# How a nanobody met the leucine-rich face of an N-glycosidase

The starting design was a 118-residue nanobody (VHH) modelled against the N-glycosidase Npun_R5314 from Nostoc punctiforme. It lay across a leucine-rich helical surface, reaching a short loop on one side and the target's C-terminal tail on the other.

Target sequence: MTIYFYKVWQPYGCFSNFSPHGIHIQDTYWATVEHYYQAQKFVGSKDAAIIPLIHAAATPEEAAALGRCSTRQLRRDWDLVKTQIMREAVLKKFLTHADIREVLLKTGDELLVENSPTDSFWGCGANKAGLNHLGKTLMSVREEIRNLLSLTGIYE

Starting nanobody: QVQLVESGGGLVQPGGSLRLSCAASGFTFSDMPMTWVRQAPGKGPEWIAVILTENFSLRTDSTKGRFTISRDNAKNTLYLQMTSLKPEDTALYYCAKFQVRTLGWLYRGPGTQVTVSS

A model of the two together, with the target as the first chain:
Amino acid sequence: MTIYFYKVWQPYGCFSNFSPHGIHIQDTYWATVEHYYQAQKFVGSKDAAIIPLIHAAATPEEAAALGRCSTRQLRRDWDLVKTQIMREAVLKKFLTHADIREVLLKTGDELLVENSPTDSFWGCGANKAGLNHLGKTLMSVREEIRNLLSLTGIYE
Amino acid sequence: QVQLVESGGGLVQPGGSLRLSCAASGFTFSDMPMTWVRQAPGKGPEWIAVILTENFSLRTDSTKGRFTISRDNAKNTLYLQMTSLKPEDTALYYCAKFQVRTLGWLYRGPGTQVTVSS
């Protein structure tokens, strides 16, 4: 069975990078995975001064708008690292928040698909032929957490 | 460069308690999963506990709940609180960076010896 997710107010909305499940990375708190992901685009670039603005954005929509502005130079290696950056942030999110971690684990072995009509890299795109890298990331994180829990009989 | 330095070991009687410390430097400690491992003479390494976040930790069933992992991110320090110590707990105890993907560890410190004997 396939589980589709997209908007934070829909079923499985906690799988969205926009969900209000903050993370700590390198002693910095990020309000959502989306804030962190968009800021990472500019680490080491000439436009790194945008990072504090993205960090301080009131919403993940504002953070995304700041990170998608075409006039700013991305870090040189962005296409090489973006998937690993997303994976590290998503792992931290589900290690941090027990309630959504339980939701993720209860999906068992179901296929997870970001039902984004506009994003064919992270989601399925309008024609359902997209790469679904966010869904693949979530399924990989689900399995890593399952493997962690196999180290002990009591989960805390 | 990554450095982990354990302390707090020593000789203790059965039933006693010890608190082991691990001072970390050379990396961002606060967002890194950390683990305690022990190795008794002539034995392979035995995983004891891991702390994944300040509020999410796991521990081996073999110590029967007597050992508790914790961390103080302000001090870059990892702890292992040991209680009701038994002779079979005699080992070299070391901390390491934990790798979630492999369930393994890297960059262990030199360790601190715990000896439980009358």

Residues are numbered sequentially along each chain, without an antibody numbering scheme. In the binder's first loop, CDR1, Thr28, Ser30 and Asp31 met the target's Ile25, Gln26, Asp27 and Lys92 through a mix of packing and hydrogen bonds. In CDR2, Phe56 rested against the target's Leu95, Arg101, Leu149 and Tyr155, with the binder's Leu52, Thr53 and Leu58 extending the patch. Phe98, Val100 and Leu103 of CDR3 gathered around the target's Leu148, while framework Trp47 touched the target's Leu151.

Every structure and binding outcome here was predicted by computer, and none was measured. Each design was compared with the reference, meaning the best design up to that point.

## The loops around the target's Leu95 and Leu148

The p.Asp31Trp/p.Phe56Arg design was predicted to bind far more weakly than the start. The binder's Asp31 had hydrogen-bonded to the backbone of the target's Gln26, and its Phe56 had occupied a largely hydrophobic site. The mutant could not be placed reliably, so its contacts were unknown. Added bulk in CDR1, a charge among leucines, or both may have been responsible.

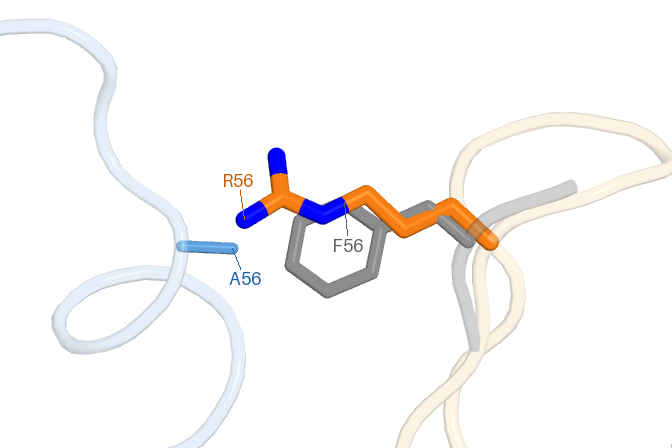
The p.Phe56Arg site near target Ala56, with the old binder overlaid on the new pose; close-ups show the old side chain in gray, the new one in orange and target residues in blue. Only one of the repeated predictions is pictured each time, with dashes for its possible hydrogen bonds; the text counts only contacts that most of the models share.

On its own, p.Val100Leu was predicted to boost binding, and this design became the reference. Valine had reached only the target's Leu148, whereas leucine also met its Leu91 and Glu144. One extra carbon probably let the side chain span the neighbouring helices. Elsewhere, binder Leu52 gained contact with target Leu95, and binder Trp47 left target Leu151.

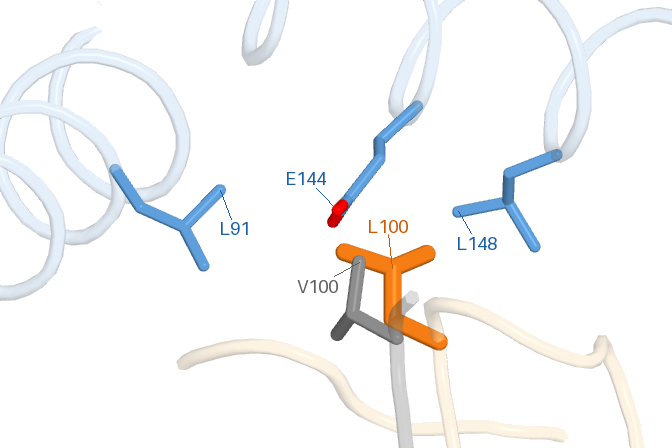
The p.Val100Leu mutation with target Leu91, Glu144 and Leu148.

With p.Arg59Ile/p.Leu100Asn, predicted binding fell sharply. The binder's Arg59 had only grazed the target's tail, while its Leu100 had lain against the helices, and no dependable arrangement emerged without them. A polar amide would plausibly suit the leucine-lined site poorly, but the pair did not isolate that effect.

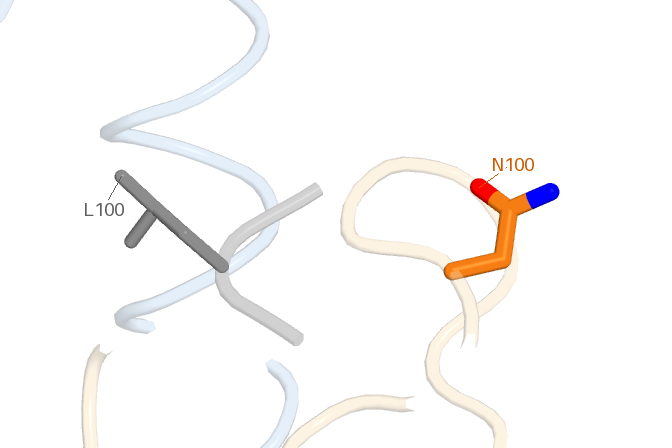
The p.Leu100Asn site, with the old binder superimposed on the new pose.

The p.Leu100Met design was expected to bind more weakly than the reference. Methionine kept the target's Glu144 and Leu148 but traded its Leu91 for Leu95. A flexible, unbranched chain may have filled the space less snugly. Other contacts shifted too, bringing binder Asp31 near the similarly charged target Asp27.

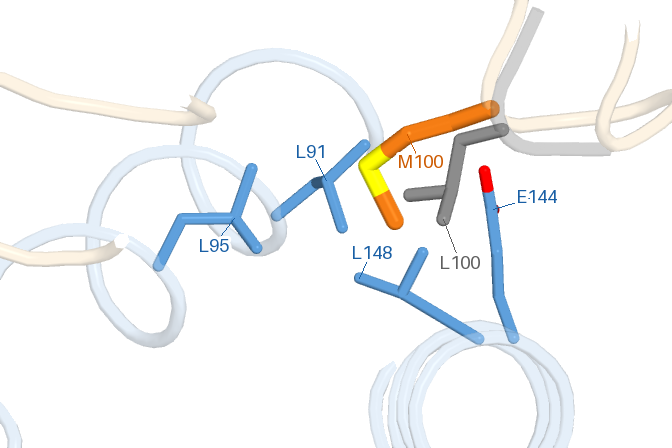
The p.Leu100Met mutation with target Leu91, Leu95, Glu144 and Leu148.

An aromatic replacement, p.Leu100Phe, was predicted to diminish binding greatly. The ring retained leucine's partners and added the target's Leu95 and Ile145, while binder Leu52 lost touch with target Leu95. Touching more residues did not mean fitting better, perhaps because the rigid ring crowded the site.

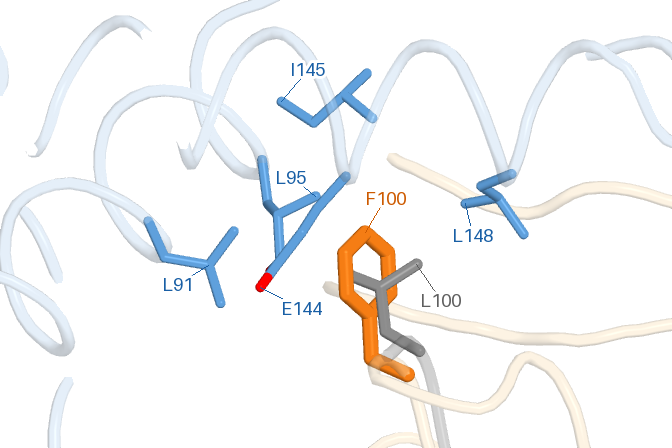
The p.Leu100Phe mutation among target Leu91, Leu95, Glu144, Ile145 and Leu148.

Taken alone, p.Arg59Ile weakened predicted binding. Arginine had brushed the target's Gly153, Ile154 and Tyr155, but isoleucine made no lasting contact. The binder's Trp47 and Thr60 picked up target Tyr155, while its Leu52 and Leu58 lost target Leu95 and Leu149, respectively. The cost may have come from this rearrangement of the neighbours.

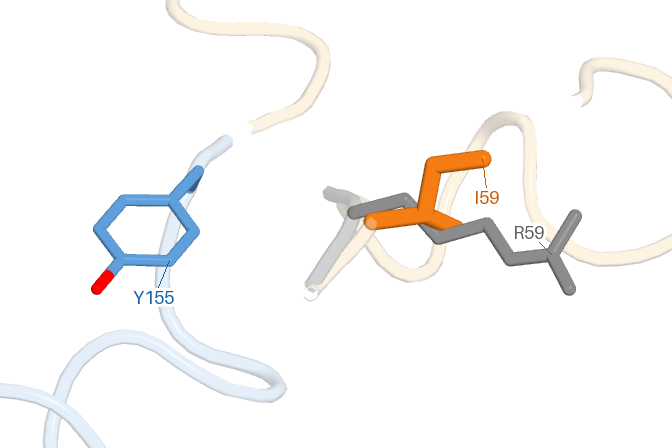
The p.Arg59Ile mutation beside target Tyr155.

The p.Leu100Ile design was predicted to bind more weakly, so leucine stayed. Isoleucine held the target's Glu144 and Leu148 but missed its Leu91. Like valine, it branches next to the backbone, which suggested that the placement of the bulk mattered as well as the amount.

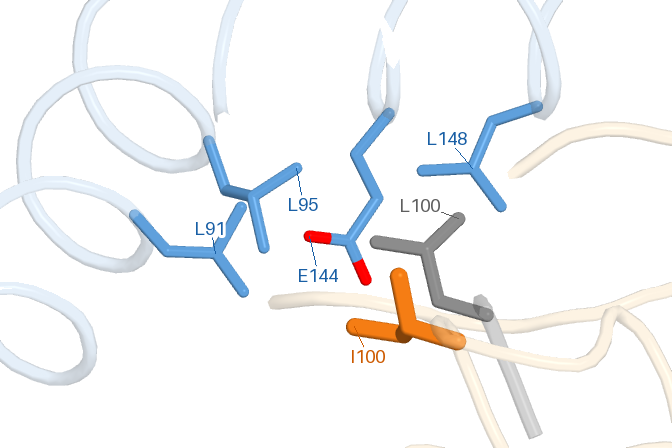
The p.Leu100Ile mutation with target Leu91, Leu95, Glu144 and Leu148.

## The borders of the contact patch

Together, p.Pro33Phe/p.Asn55Asp were predicted to tighten binding, and both were carried into the new reference. Neither original residue had engaged the target consistently. The binder's Phe33 now lay against target Leu95, which binder Leu52 gave up, while the new Asp55 remained without a partner. Covering a leucine with an aromatic ring was a plausible benefit, although neither mutation was tested alone.

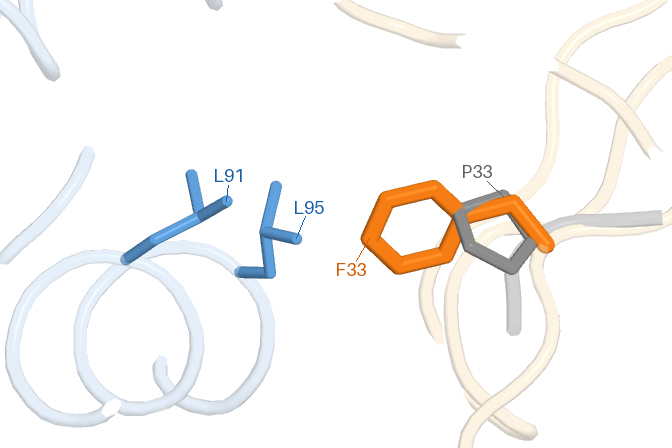
The p.Pro33Phe mutation with target Leu91 and Leu95.

Predicted binding was essentially unchanged by p.Gln99Ile, which was not kept. Neither glutamine nor isoleucine settled against the target, and the packing shifts elsewhere brought no net advantage. A more hydrophobic side chain apparently offered little without a surface to cover.

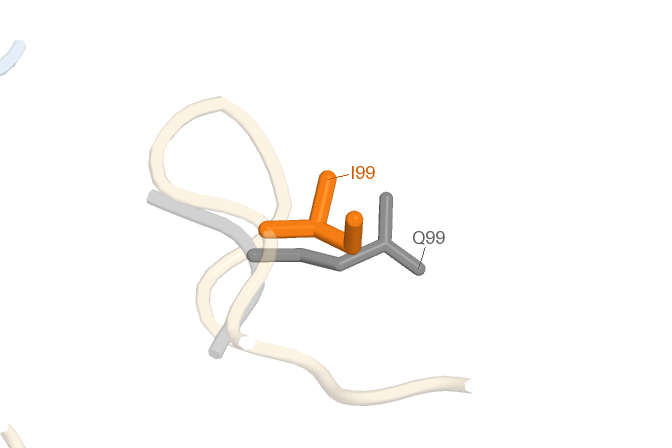
The p.Gln99Ile mutation in the binder's CDR3.

In CDR2, p.Ser57Ile was predicted to diminish binding. Serine and isoleucine both merely skimmed the target's Tyr155 and Glu156, so the local contacts did not explain the result. An indirect effect was possible: CDR1 gained contacts, but binder Leu58 lost target Leu149 and binder Leu103 lost target Asn147.

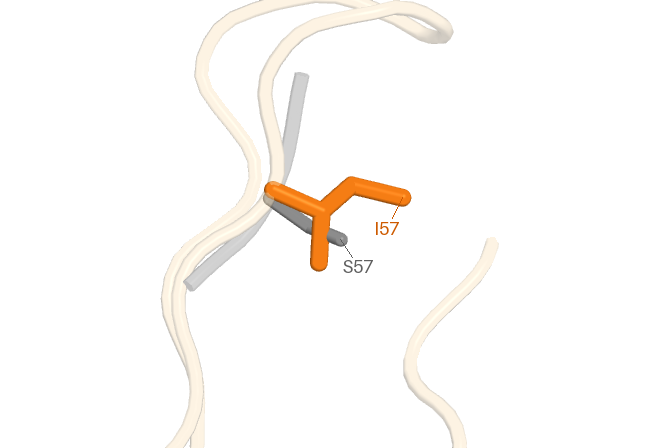
The p.Ser57Ile mutation in the binder's CDR2.

The design carrying p.Arg59Phe was computed to bind more weakly. Like arginine, phenylalanine made only glancing contact with the target's tail. Binder Lys64 gained a hydrogen bond to target Tyr155, while binder Leu103 parted from target Asn147. The ring seemed to find no pocket that would repay the loss of a polar side chain.

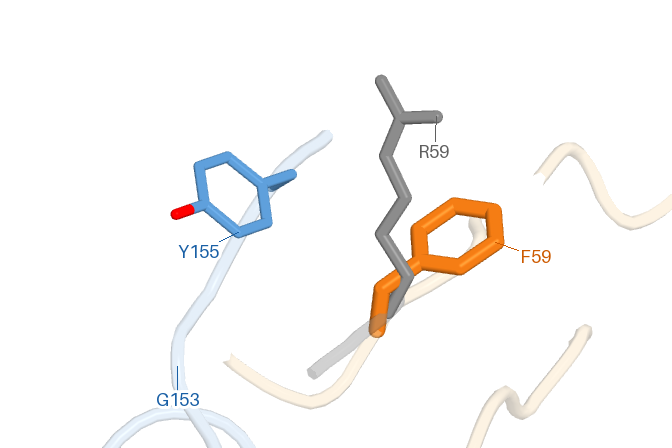
The p.Arg59Phe mutation with target Gly153 and Tyr155.

## Bulky side chains across the three loops

A large drop in predicted binding followed p.Phe33Tyr/p.Trp105Pro. Tyrosine touched the target's Leu95 as phenylalanine had, and binder position 105 had no persistent target contact before or after. Proline may have distorted CDR3, or the tyrosine hydroxyl may have been awkward to bury. The direct contacts did not settle the question.

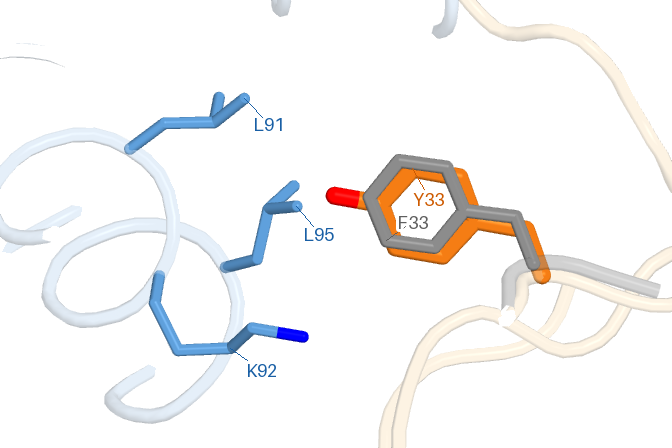
The p.Phe33Tyr mutation with target Leu91, Lys92 and Leu95.

The p.Leu103Phe design was predicted to bind far more weakly. Both side chains met the target's Asn147, Leu148 and Leu151, and no contact was lost elsewhere, leaving no obvious explanation. A broad, flat ring may simply have matched this surface less well than leucine.

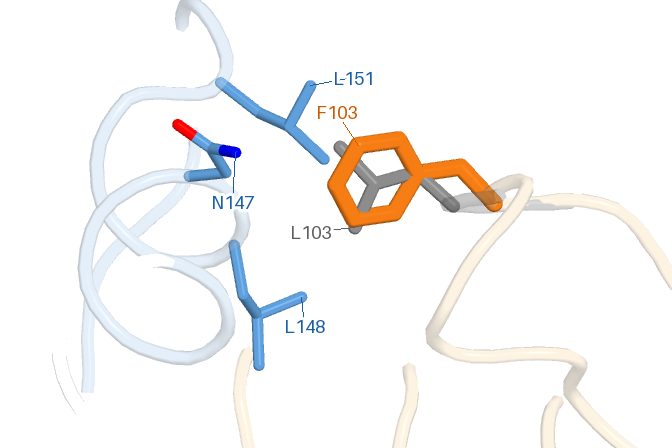
The p.Leu103Phe mutation with target Asn147, Leu148 and Leu151.

The combination p.Phe33Tyr/p.Leu58Ala was expected to diminish binding severely. Tyrosine again kept the target's Leu95. Shortening binder Leu58 removed its contacts with target Leu148 and Leu149, leaving Ile154, and new backbone hydrogen bonds to the tail did not compensate. Lost hydrophobic packing was a reasonable explanation, but tyrosine had appeared in both unfavourable pairs and could also have contributed.

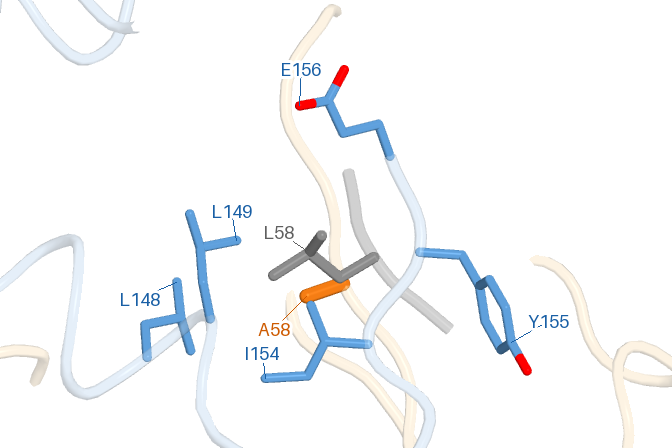
The p.Leu58Ala mutation with target Leu148, Leu149, Ile154, Tyr155 and Glu156.

By itself, p.Phe56Lys made predicted binding far weaker. In the reference, the ring sat among the target's Leu95, Arg101, Leu149 and Glu156, whereas the lysine design yielded no trustworthy complex. The mutation probably sacrificed nonpolar packing while bringing a positive charge toward the target's Arg101, a reading consistent with the earlier design that put arginine here.

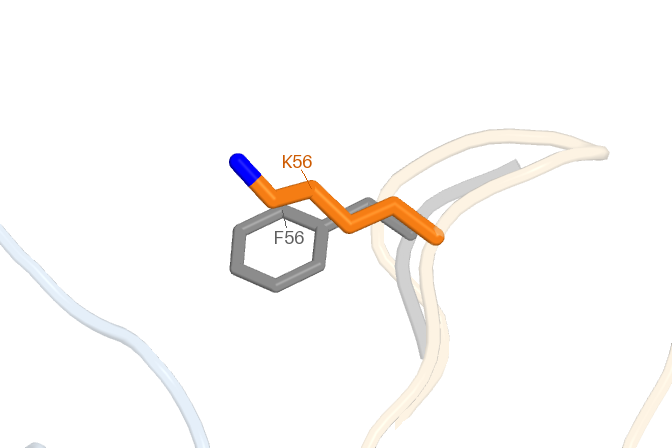
The p.Phe56Lys site, with the old binder overlaid on the new pose.

## CDR3 and the target's tail

The p.Gly104Ser design was predicted to bind slightly more tightly and became the reference. Neither residue held a contact with the target, but CDR1 gained some: Ser30 formed a backbone hydrogen bond to target Lys92, Asp31 met target Ile25, and Phe33 reached target Leu91. Serine is less flexible than glycine and may have steadied CDR3, subtly changing how the nanobody sat.

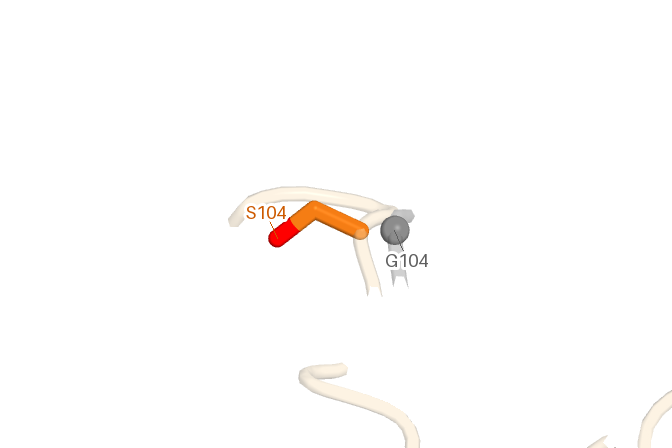
The p.Gly104Ser mutation in the binder's CDR3.

Binding was predicted to weaken with p.Arg59Met/p.Arg101Lys. In this reference, binder Arg59 lay against target Tyr155 and shared a backbone hydrogen bond with it, whereas methionine only grazed target Thr152. Binder Arg101 had formed a salt bridge with target Glu144, despite the nearby positive charge of target Arg87, and the shorter lysine scarcely reached that glutamate. Either loss could have mattered.

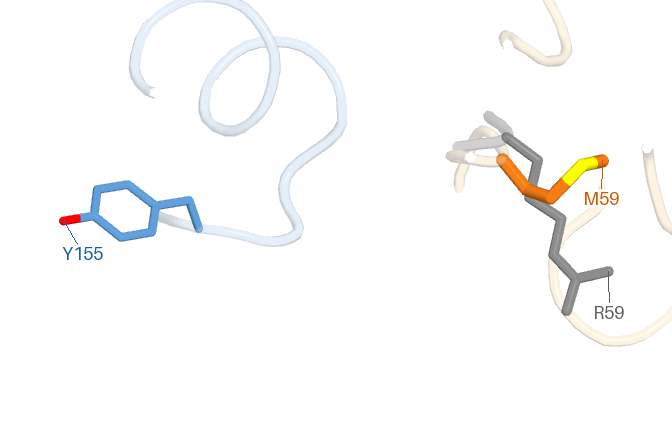
The p.Arg59Met mutation beside target Tyr155.

## The whole interface

The best design overall carried p.Pro33Phe/p.Asn55Asp/p.Val100Leu/p.Gly104Ser. It was predicted to bind far more tightly than the start, and its interface was modelled with confidence.

Its sequence: QVQLVESGGGLVQPGGSLRLSCAASGFTFSDMFMTWVRQAPGKGPEWIAVILTEDFSLRTDSTKGRFTISRDNAKNTLYLQMTSLKPEDTALYYCAKFQLRTLSWLYRGPGTQVTVSS

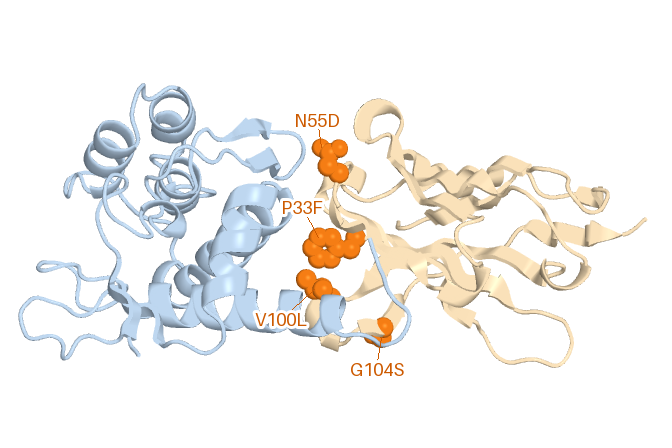
The whole final complex, with the target in pale blue, the binder in pale orange and side chains that differ from the start as orange spheres.

The predictions favoured a closely fitted hydrophobic cover over the target's Leu91, Leu95, Leu148 and Leu149. On the binder, that meant phenylalanine at 56 and leucine at 100 and 103, each supported by single mutations. Phenylalanine at 33 and leucine at 58 fitted the same picture, although their evidence came from pairs. The binder's Leu52, Thr53 and Phe98 completed the patch but were never varied.

Around that centre, the predictions favoured a polar rim. The binder's Ser30 and Asp31 hydrogen-bonded to the target's short loop, its Arg59 and Asp61 made backbone hydrogen bonds to the tail, and its Arg101 paired with target Glu144. Serine was preferred to isoleucine at binder position 57 and, slightly, to glycine at 104.

The binder changes to avoid, by these predictions, were a positive charge at 56, phenylalanine at 100 or 103, and hydrophobic replacements at 57 or 59. At position 100, even valine, isoleucine and methionine fell short of leucine, suggesting that this surface selected for side-chain shape as well as hydrophobicity.